Side-chain swaps in a minibinder against Cannabis sativa beta-glucosidase

The target is beta-glucosidase from Cannabis sativa: MKETCFEKFGEKVKHWITFNEPHIFSTQGYDLGLEAPGRCTFCKAGSSATEPYIVAHNLLLSHATAANIYTKNYKPKQKGSIGISLDVTWYEPASNSTADVEATKRAQDFQLGWFLDPLIFGDYPKSMKERVKKRLPVFSKFEASLVKGSLDFVGINHYTTYYAWNRTVALNDTLQDSGALTIRK

The starting binder is: PKPLTEERVDQVLELVRKAAAIHARLQGITTEPIEVSLKEILGIEDPLRVYVEDGVTKVIAKNAAGKEYTLAMKGDRETMKFRLAAFLQFVFGL

Predicted complex (target, then binder):
Amino acid sequence: MKETCFEKFGEKVKHWITFNEPHIFSTQGYDLGLEAPGRCTFCKAGSSATEPYIVAHNLLLSHATAANIYTKNYKPKQKGSIGISLDVTWYEPASNSTADVEATKRAQDFQLGWFLDPLIFGDYPKSMKERVKKRLPVFSKFEASLVKGSLDFVGINHYTTYYAWNRTVALNDTLQDSGALTIRK
Amino acid sequence: PKPLTEERVDQVLELVRKAAAIHARLQGITTEPIEVSLKEILGIEDPLRVYVEDGVTKVIAKNAAGKEYTLAMKGDRETMKFRLAAFLQFVFGL
Repeated sequence: MKETCFEKFGEKVKHWITFNEPHIFSTQGYDLGLEAPGRCTFCKAGSSATEPYIVAHNLLLSHATAANIYTKNYKPKQKGSIGISLDVTWYEPASNSTADVEATKRAQDFQLGWFLDPLIFGDYPKSMKERVKKRLPVFSKFEASLVKGSLDFVGINHYTTYYAWNRTVALNDTLQDSGALTIRK
Repeated sequence: PKPLTEERVDQVLELVRKAAAIHARLQGITTEPIEVSLKEILGIEDPLRVYVEDGVTKVIAKNAAGKEYTLAMKGDRETMKFRLAAFLQFVFGL
């Protein structure tokens, strides 16, 4: 699919973006179910506890596969670049308490780190691994090597600031798994 | 519209939970959703519409463009609070 586009448009397109805002796609489509395909635990179908993590994992691997194909087979001739566009939210602690400061770090991990850490380090943020546990897919050694560094650039769609509060809650969807209640400043 | 705050999320959540309880009591009489006004709390003219289906609380809202969204939630107060906060911010740009 992506390879056909590289062939047909590669002399015109110099900056490829594999996915736009995969965090929004994963959460709005599969956690809250507010956008297509409208999946969530209490929607007609879906699981907010697992599907956003499965979808994001598959998006990262699909990105990495396309980026490696481009870099090996098209970039040497076409001289372009390939990357991913991420939504970035700034978080501030709602208070100076240690709990809210730590919740702010988790909010960042569950929003930006979820996609960026695999691309930089080949693995998910520690906070996600600790809180999501077995529901979080695992990169094989090969998959980690494929994902790590699989981009020439990151596009940043910067959004407004949110406050983050620590909450002790059941861990069963992407919002509660972070343990951070977030509200726009 | 007024900015969303934790207090305002709590206020809207309380109205939604009350509306869900009313809807559940009216099963067998009517299936119509219960309207919840957001004007006093958030300065938003279009109401939420709340119903319960198979123990799941459904909250319907329209954004400024008229597109309708439905939140489906079930669980304790904190679970619903997280999901309602995200829903209000998404639909109304709060």

All structures and effects on binding described here are computed rather than measured.

The first variant carries Q89->R in the binder's second helix, where Q89 hydrogen-bonds to the backbone of target T182 and R184 and rests against I183. With this swap, predicted affinity falls sharply. The arginine bonds to target T182 and meets Y162, but loses I183 and R184. A positive charge may be unwelcome so near the target's R184.

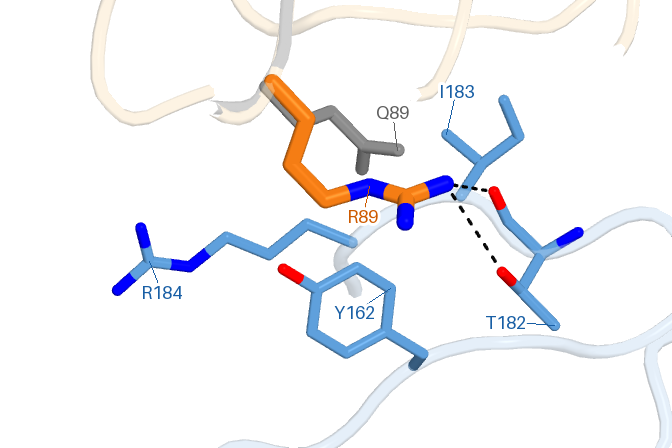
Q89->R near target Y162, T182, I183 and R184, with the old side chain gray, the new one orange and target residues blue. Here and below, any dashes link polar atoms that lie close in one sampled model; the discussion ignores those that don't recur across predictions.

The next variant combines E6->Y, K81->Y and R83->Y. Binder E6 forms a salt bridge with target R167, binder K81 sits near that same positive charge, and binder R83 pairs with target D31 and D173. The change seems to hurt predicted binding badly. No reliable bound arrangement emerges, so the cause is uncertain, though losing the salt bridges could outweigh any relief of repulsion.

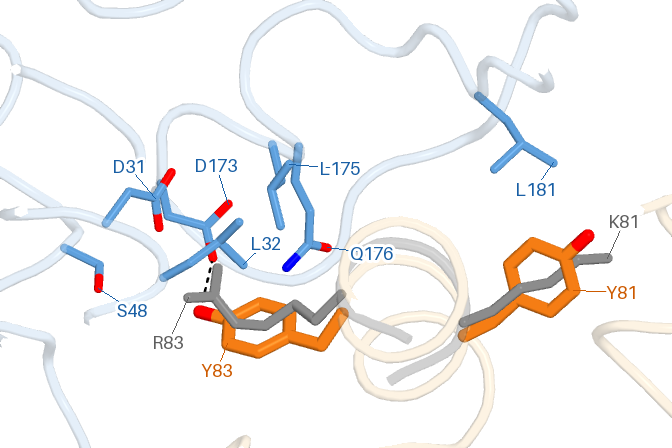
R83->Y and K81->Y, with target residues including D31, L32, D173 and L181.

Another variant brings together A72->S, A86->E and F90->E. Binder A72 touches target F42, binder A86 touches target L32, and binder F90 lies against target Q28, L34 and E35. It is predicted to perform far worse than the running best. The binder sits differently, and none of the new residues keeps a stable contact. These largely greasy sites probably suit polar and charged replacements poorly.

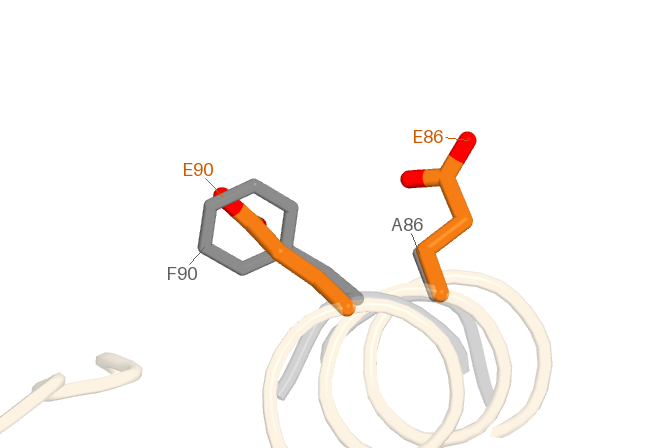
F90->E and A86->E, with the old binder overlaid on the new pose and no target residue near enough to draw.

F90->Y adds a hydroxyl to the second-helix ring that lies against target Q28, L34 and E35. As I read the prediction, this is a gain for binding, and the variant becomes the running best. The tyrosine keeps those contacts and hydrogen-bonds to target E35. Binder Y69 now also bonds to that glutamate, and binder A86 reaches target L175. The likely benefit is a polar partner for the acid at no cost in aromatic packing.

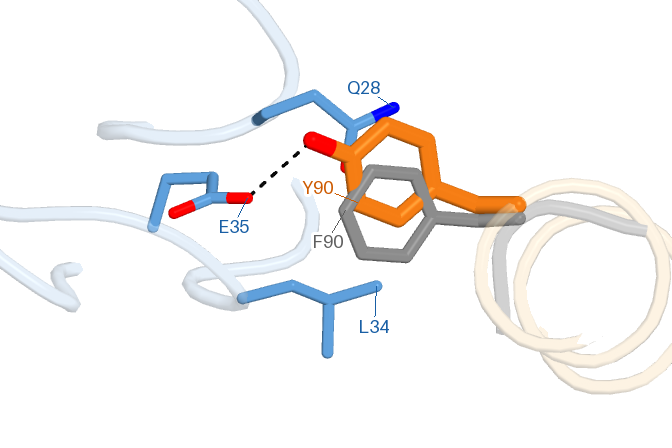
F90->Y beside target Q28, L34 and E35.

With binder Y90 carried forward, F87->R replaces a second-helix ring that leans on target L34. Once it is introduced, computed affinity drops steeply. The complex cannot be modelled with confidence, but a charged group is plausibly a poor substitute for a ring covering a leucine.

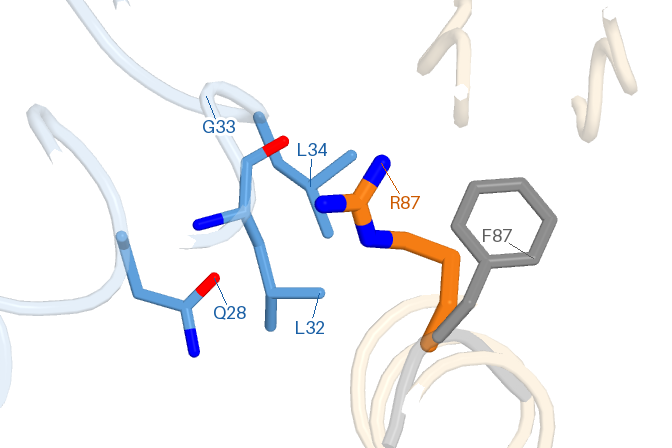
F87->R overlaid on the earlier pose, near target Q28, L32, G33 and L34.

Q89->E puts an acid in place of the amide that bonds to the backbone of target T182 and R184. The swap seems to hurt modelled binding. The glutamate gains a hydrogen bond to target Y162 and a salt bridge with R184, but gives up the backbone bonds. Since arginine also loses here, the site may prefer a neutral amide, which can both donate and accept hydrogen bonds.

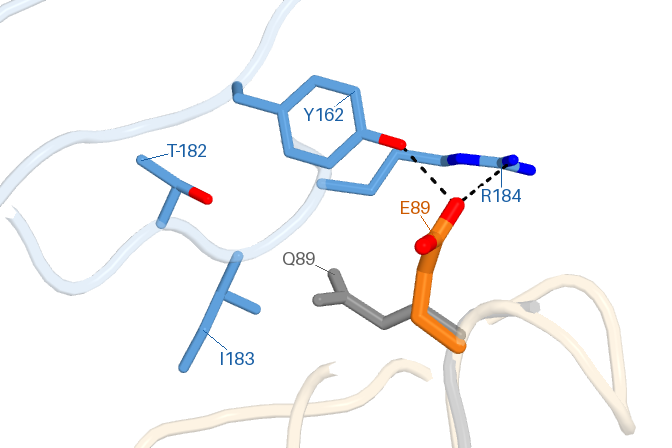
Q89->E among target Y162, T182, I183 and R184.

Next come Y69->L, K74->A and F82->D together. Binder Y69 contacts target L34 and E35, binder K74 touches target F42, and binder F82 nestles among target R167, V169, L175, Q176, A180 and L181. In the prediction, this variant does far worse than the running best. It has no dependable placement. Burying aspartate in a mostly nonpolar pocket is a likely cost, although the swaps are not tested separately.

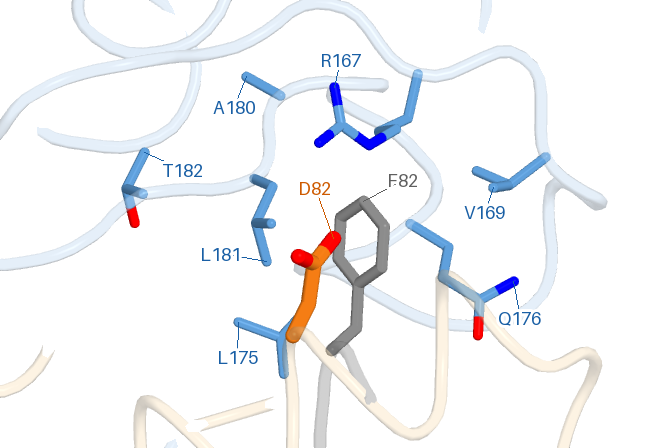
F82->D overlaid on the earlier pose, with target residues including R167, V169, L175 and L181.

L71->F and A72->Q, on the binder's fourth strand, arrive with R83->K. Binder L71 grazes target L32 and L34, and binder A72 touches target F42. Binder R83, besides its salt bridges, bonds to the backbone of target D31 and lies against L32. I read the result as a large predicted loss for binding. The phenylalanine settles against both leucines and the glutamine still meets target F42, while the lysine keeps only the salt bridges. Arginine's flat, bond-rich tip may matter beyond its charge, or the bulkier strand residues may fit poorly.

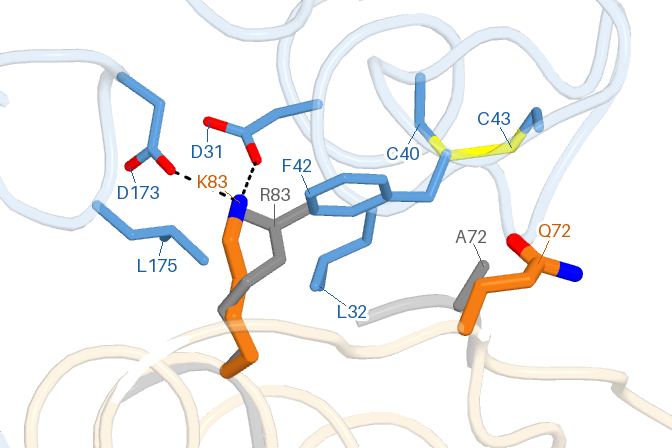
R83->K and A72->Q, with target residues including D31, L32, F42 and D173.

L38->I, K58->V and M80->K alter positions with little direct involvement: binder K58 only brushes target F42, and the others have no lasting contact. With these swaps in place, expected affinity falls a long way. No trustworthy complex is found, and the original contacts do not explain why.

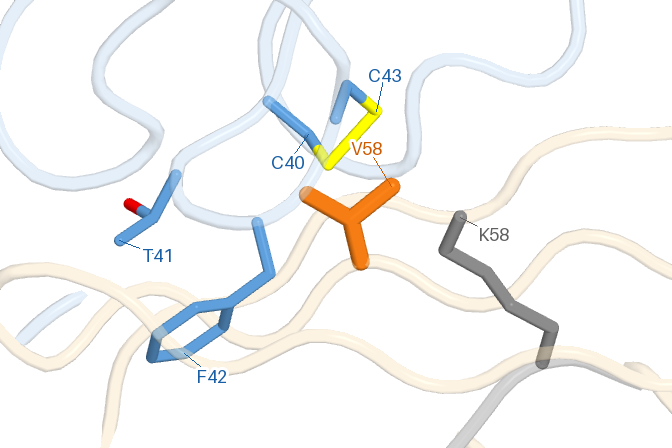
K58->V overlaid on the earlier pose, near target C40, T41, F42 and C43.

E6->Y now appears alone, replacing the first-helix glutamate that pairs with target R167 and touches L181 and I183. The change appears to weaken predicted binding. The tyrosine lies against target W165 and L181 and hydrogen-bonds to R167, while several contacts shift elsewhere. A neutral hydrogen bond probably does not repay the lost salt bridge.

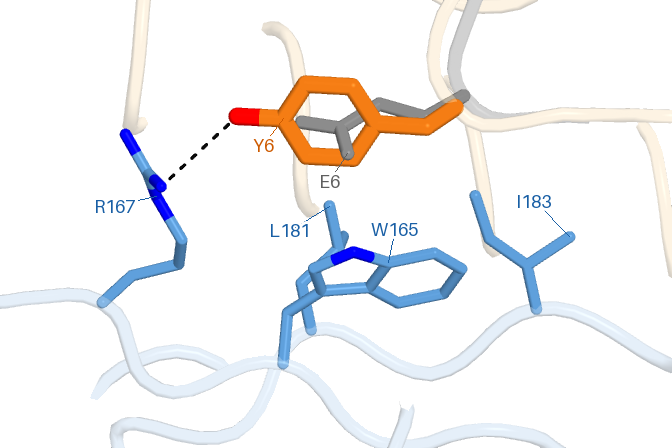
E6->Y beside target W165, R167, L181 and I183.

K67->Y replaces a fourth-strand lysine that forms a salt bridge with target E35. This variant is predicted to perform on par with the running best, and the swap is not kept. The tyrosine finds no steady partner. The bridge seems dispensable, perhaps because binder Y69 and Y90 already engage the same acid.

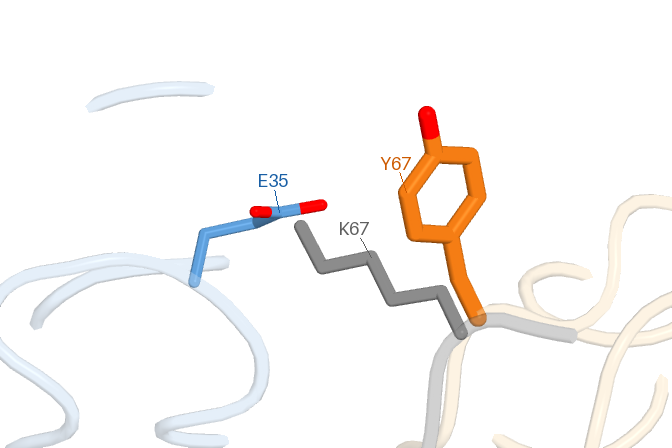
K67->Y with target E35.

F82->V, R83->T and F87->Y all fall on the second helix. Binder F82 fills the pocket around target L175 and L181, binder R83 pairs with target D31 and D173, and binder F87 covers target L34. To my eye, the prediction is a heavy loss for binding. The binder's position becomes uncertain. Valine may underfill the pocket, and threonine cannot form salt bridges, but no single swap can be blamed.

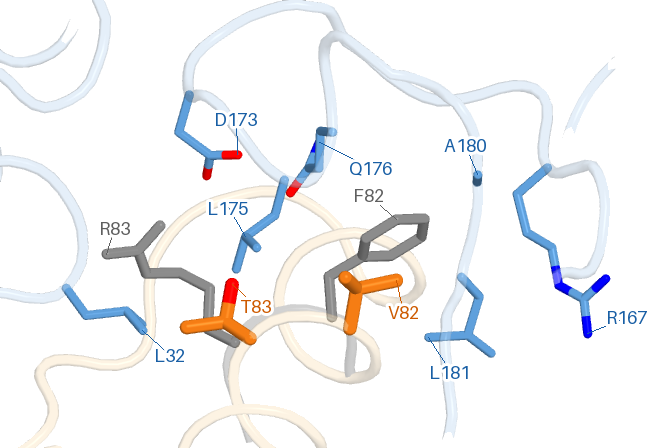
F82->V and R83->T overlaid on the earlier pose, with target residues including L32, D173, L175 and L181.

V56->Y changes a third-strand residue touching target F42, and comes with F82->Y in the pocket and R83->I opposite target D31 and D173. With these introduced, modelled affinity plunges. No convincing bound arrangement is available to inspect. Removing the arginine is again a suspect, though either new tyrosine could also crowd its site.

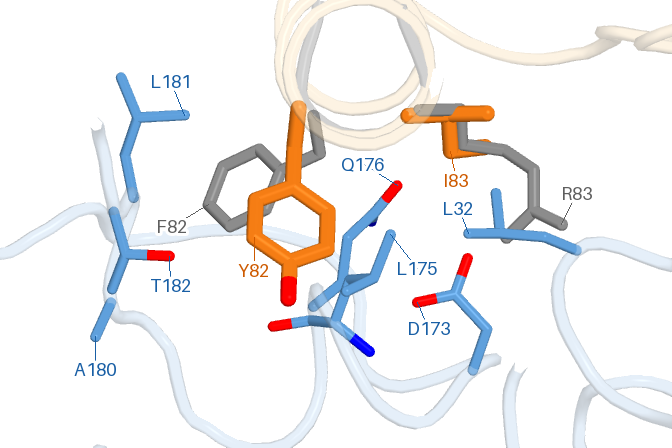
F82->Y and R83->I overlaid on the earlier pose, with target residues including L32, D173, Q176 and A180.

E78->L replaces a second-helix glutamate that only skims target R167, V169 and Q176. The change seems to do great harm to computed binding. The variant cannot be placed reliably, which such light contacts do not explain. Possibly the acid offsets the positive charges of target R167 and binder K81, or steadies its own helix.

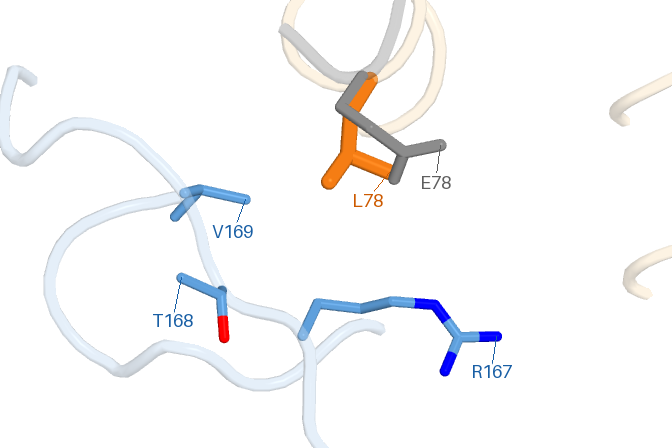
E78->L overlaid on the earlier pose, near target R167, T168 and V169.

T57->I and A61->G, third-strand positions with no regular target contact, come with A85->L on the second helix, where the alanine just reaches target L181. This variant is predicted to outperform the running best, and takes its place. The leucine fits against target L181 and I183, while the strand residues stay out of contact. Binder L4 leaves target I183, binder Q89 loses its bond to target R184, and binder K81 no longer sits close to target R167. Filling a hydrophobic gap is the likeliest benefit, but no variant isolates it.

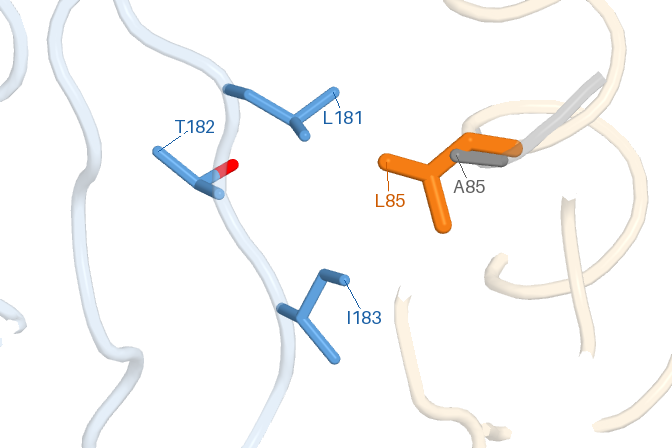
A85->L beside target L181, T182 and I183.

The best design overall carries T57->I, A61->G, A85->L and F90->Y. Its interface is modelled with confidence, and it is predicted to bind far better than the start.

Its sequence is: PKPLTEERVDQVLELVRKAAAIHARLQGITTEPIEVSLKEILGIEDPLRVYVEDGVIKVIGKNAAGKEYTLAMKGDRETMKFRLLAFLQYVFGL

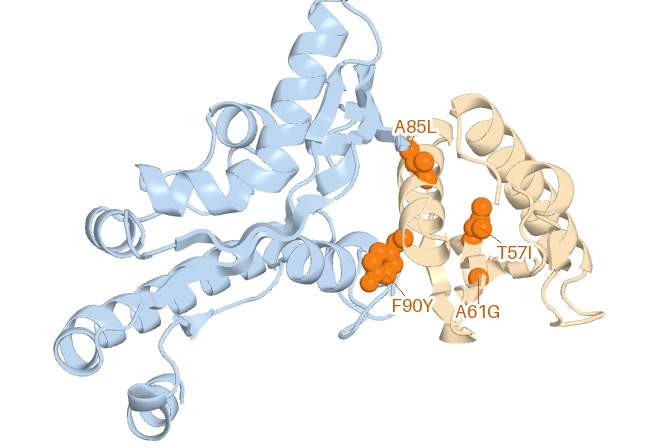
The final complex, with the target pale blue, the binder pale orange and the side chains that differ from the start as orange spheres.

The predictions favor an interface carried by the binder's second helix. They favor an aromatic ring at binder position 87 over target L34, a tyrosine at binder position 90 to bond with target E35, and a neutral amide at binder position 89 facing the target's backbone. On the less direct evidence of combined swaps, they also favor binder F82 in the pocket around target L175 and L181, binder R83 against target D31 and D173, a small nonpolar residue at binder position 86, and binder L85 against target L181 and I183.

Around that core, the predictions favor keeping the acids at binder positions 6 and 78, near target R167, whereas binder K67 appears replaceable. They argue against putting charges on the target's hydrophobic patches, shrinking the pocket-filling ring, or trading the binder's Q89 for a charged residue, even one that makes new contacts.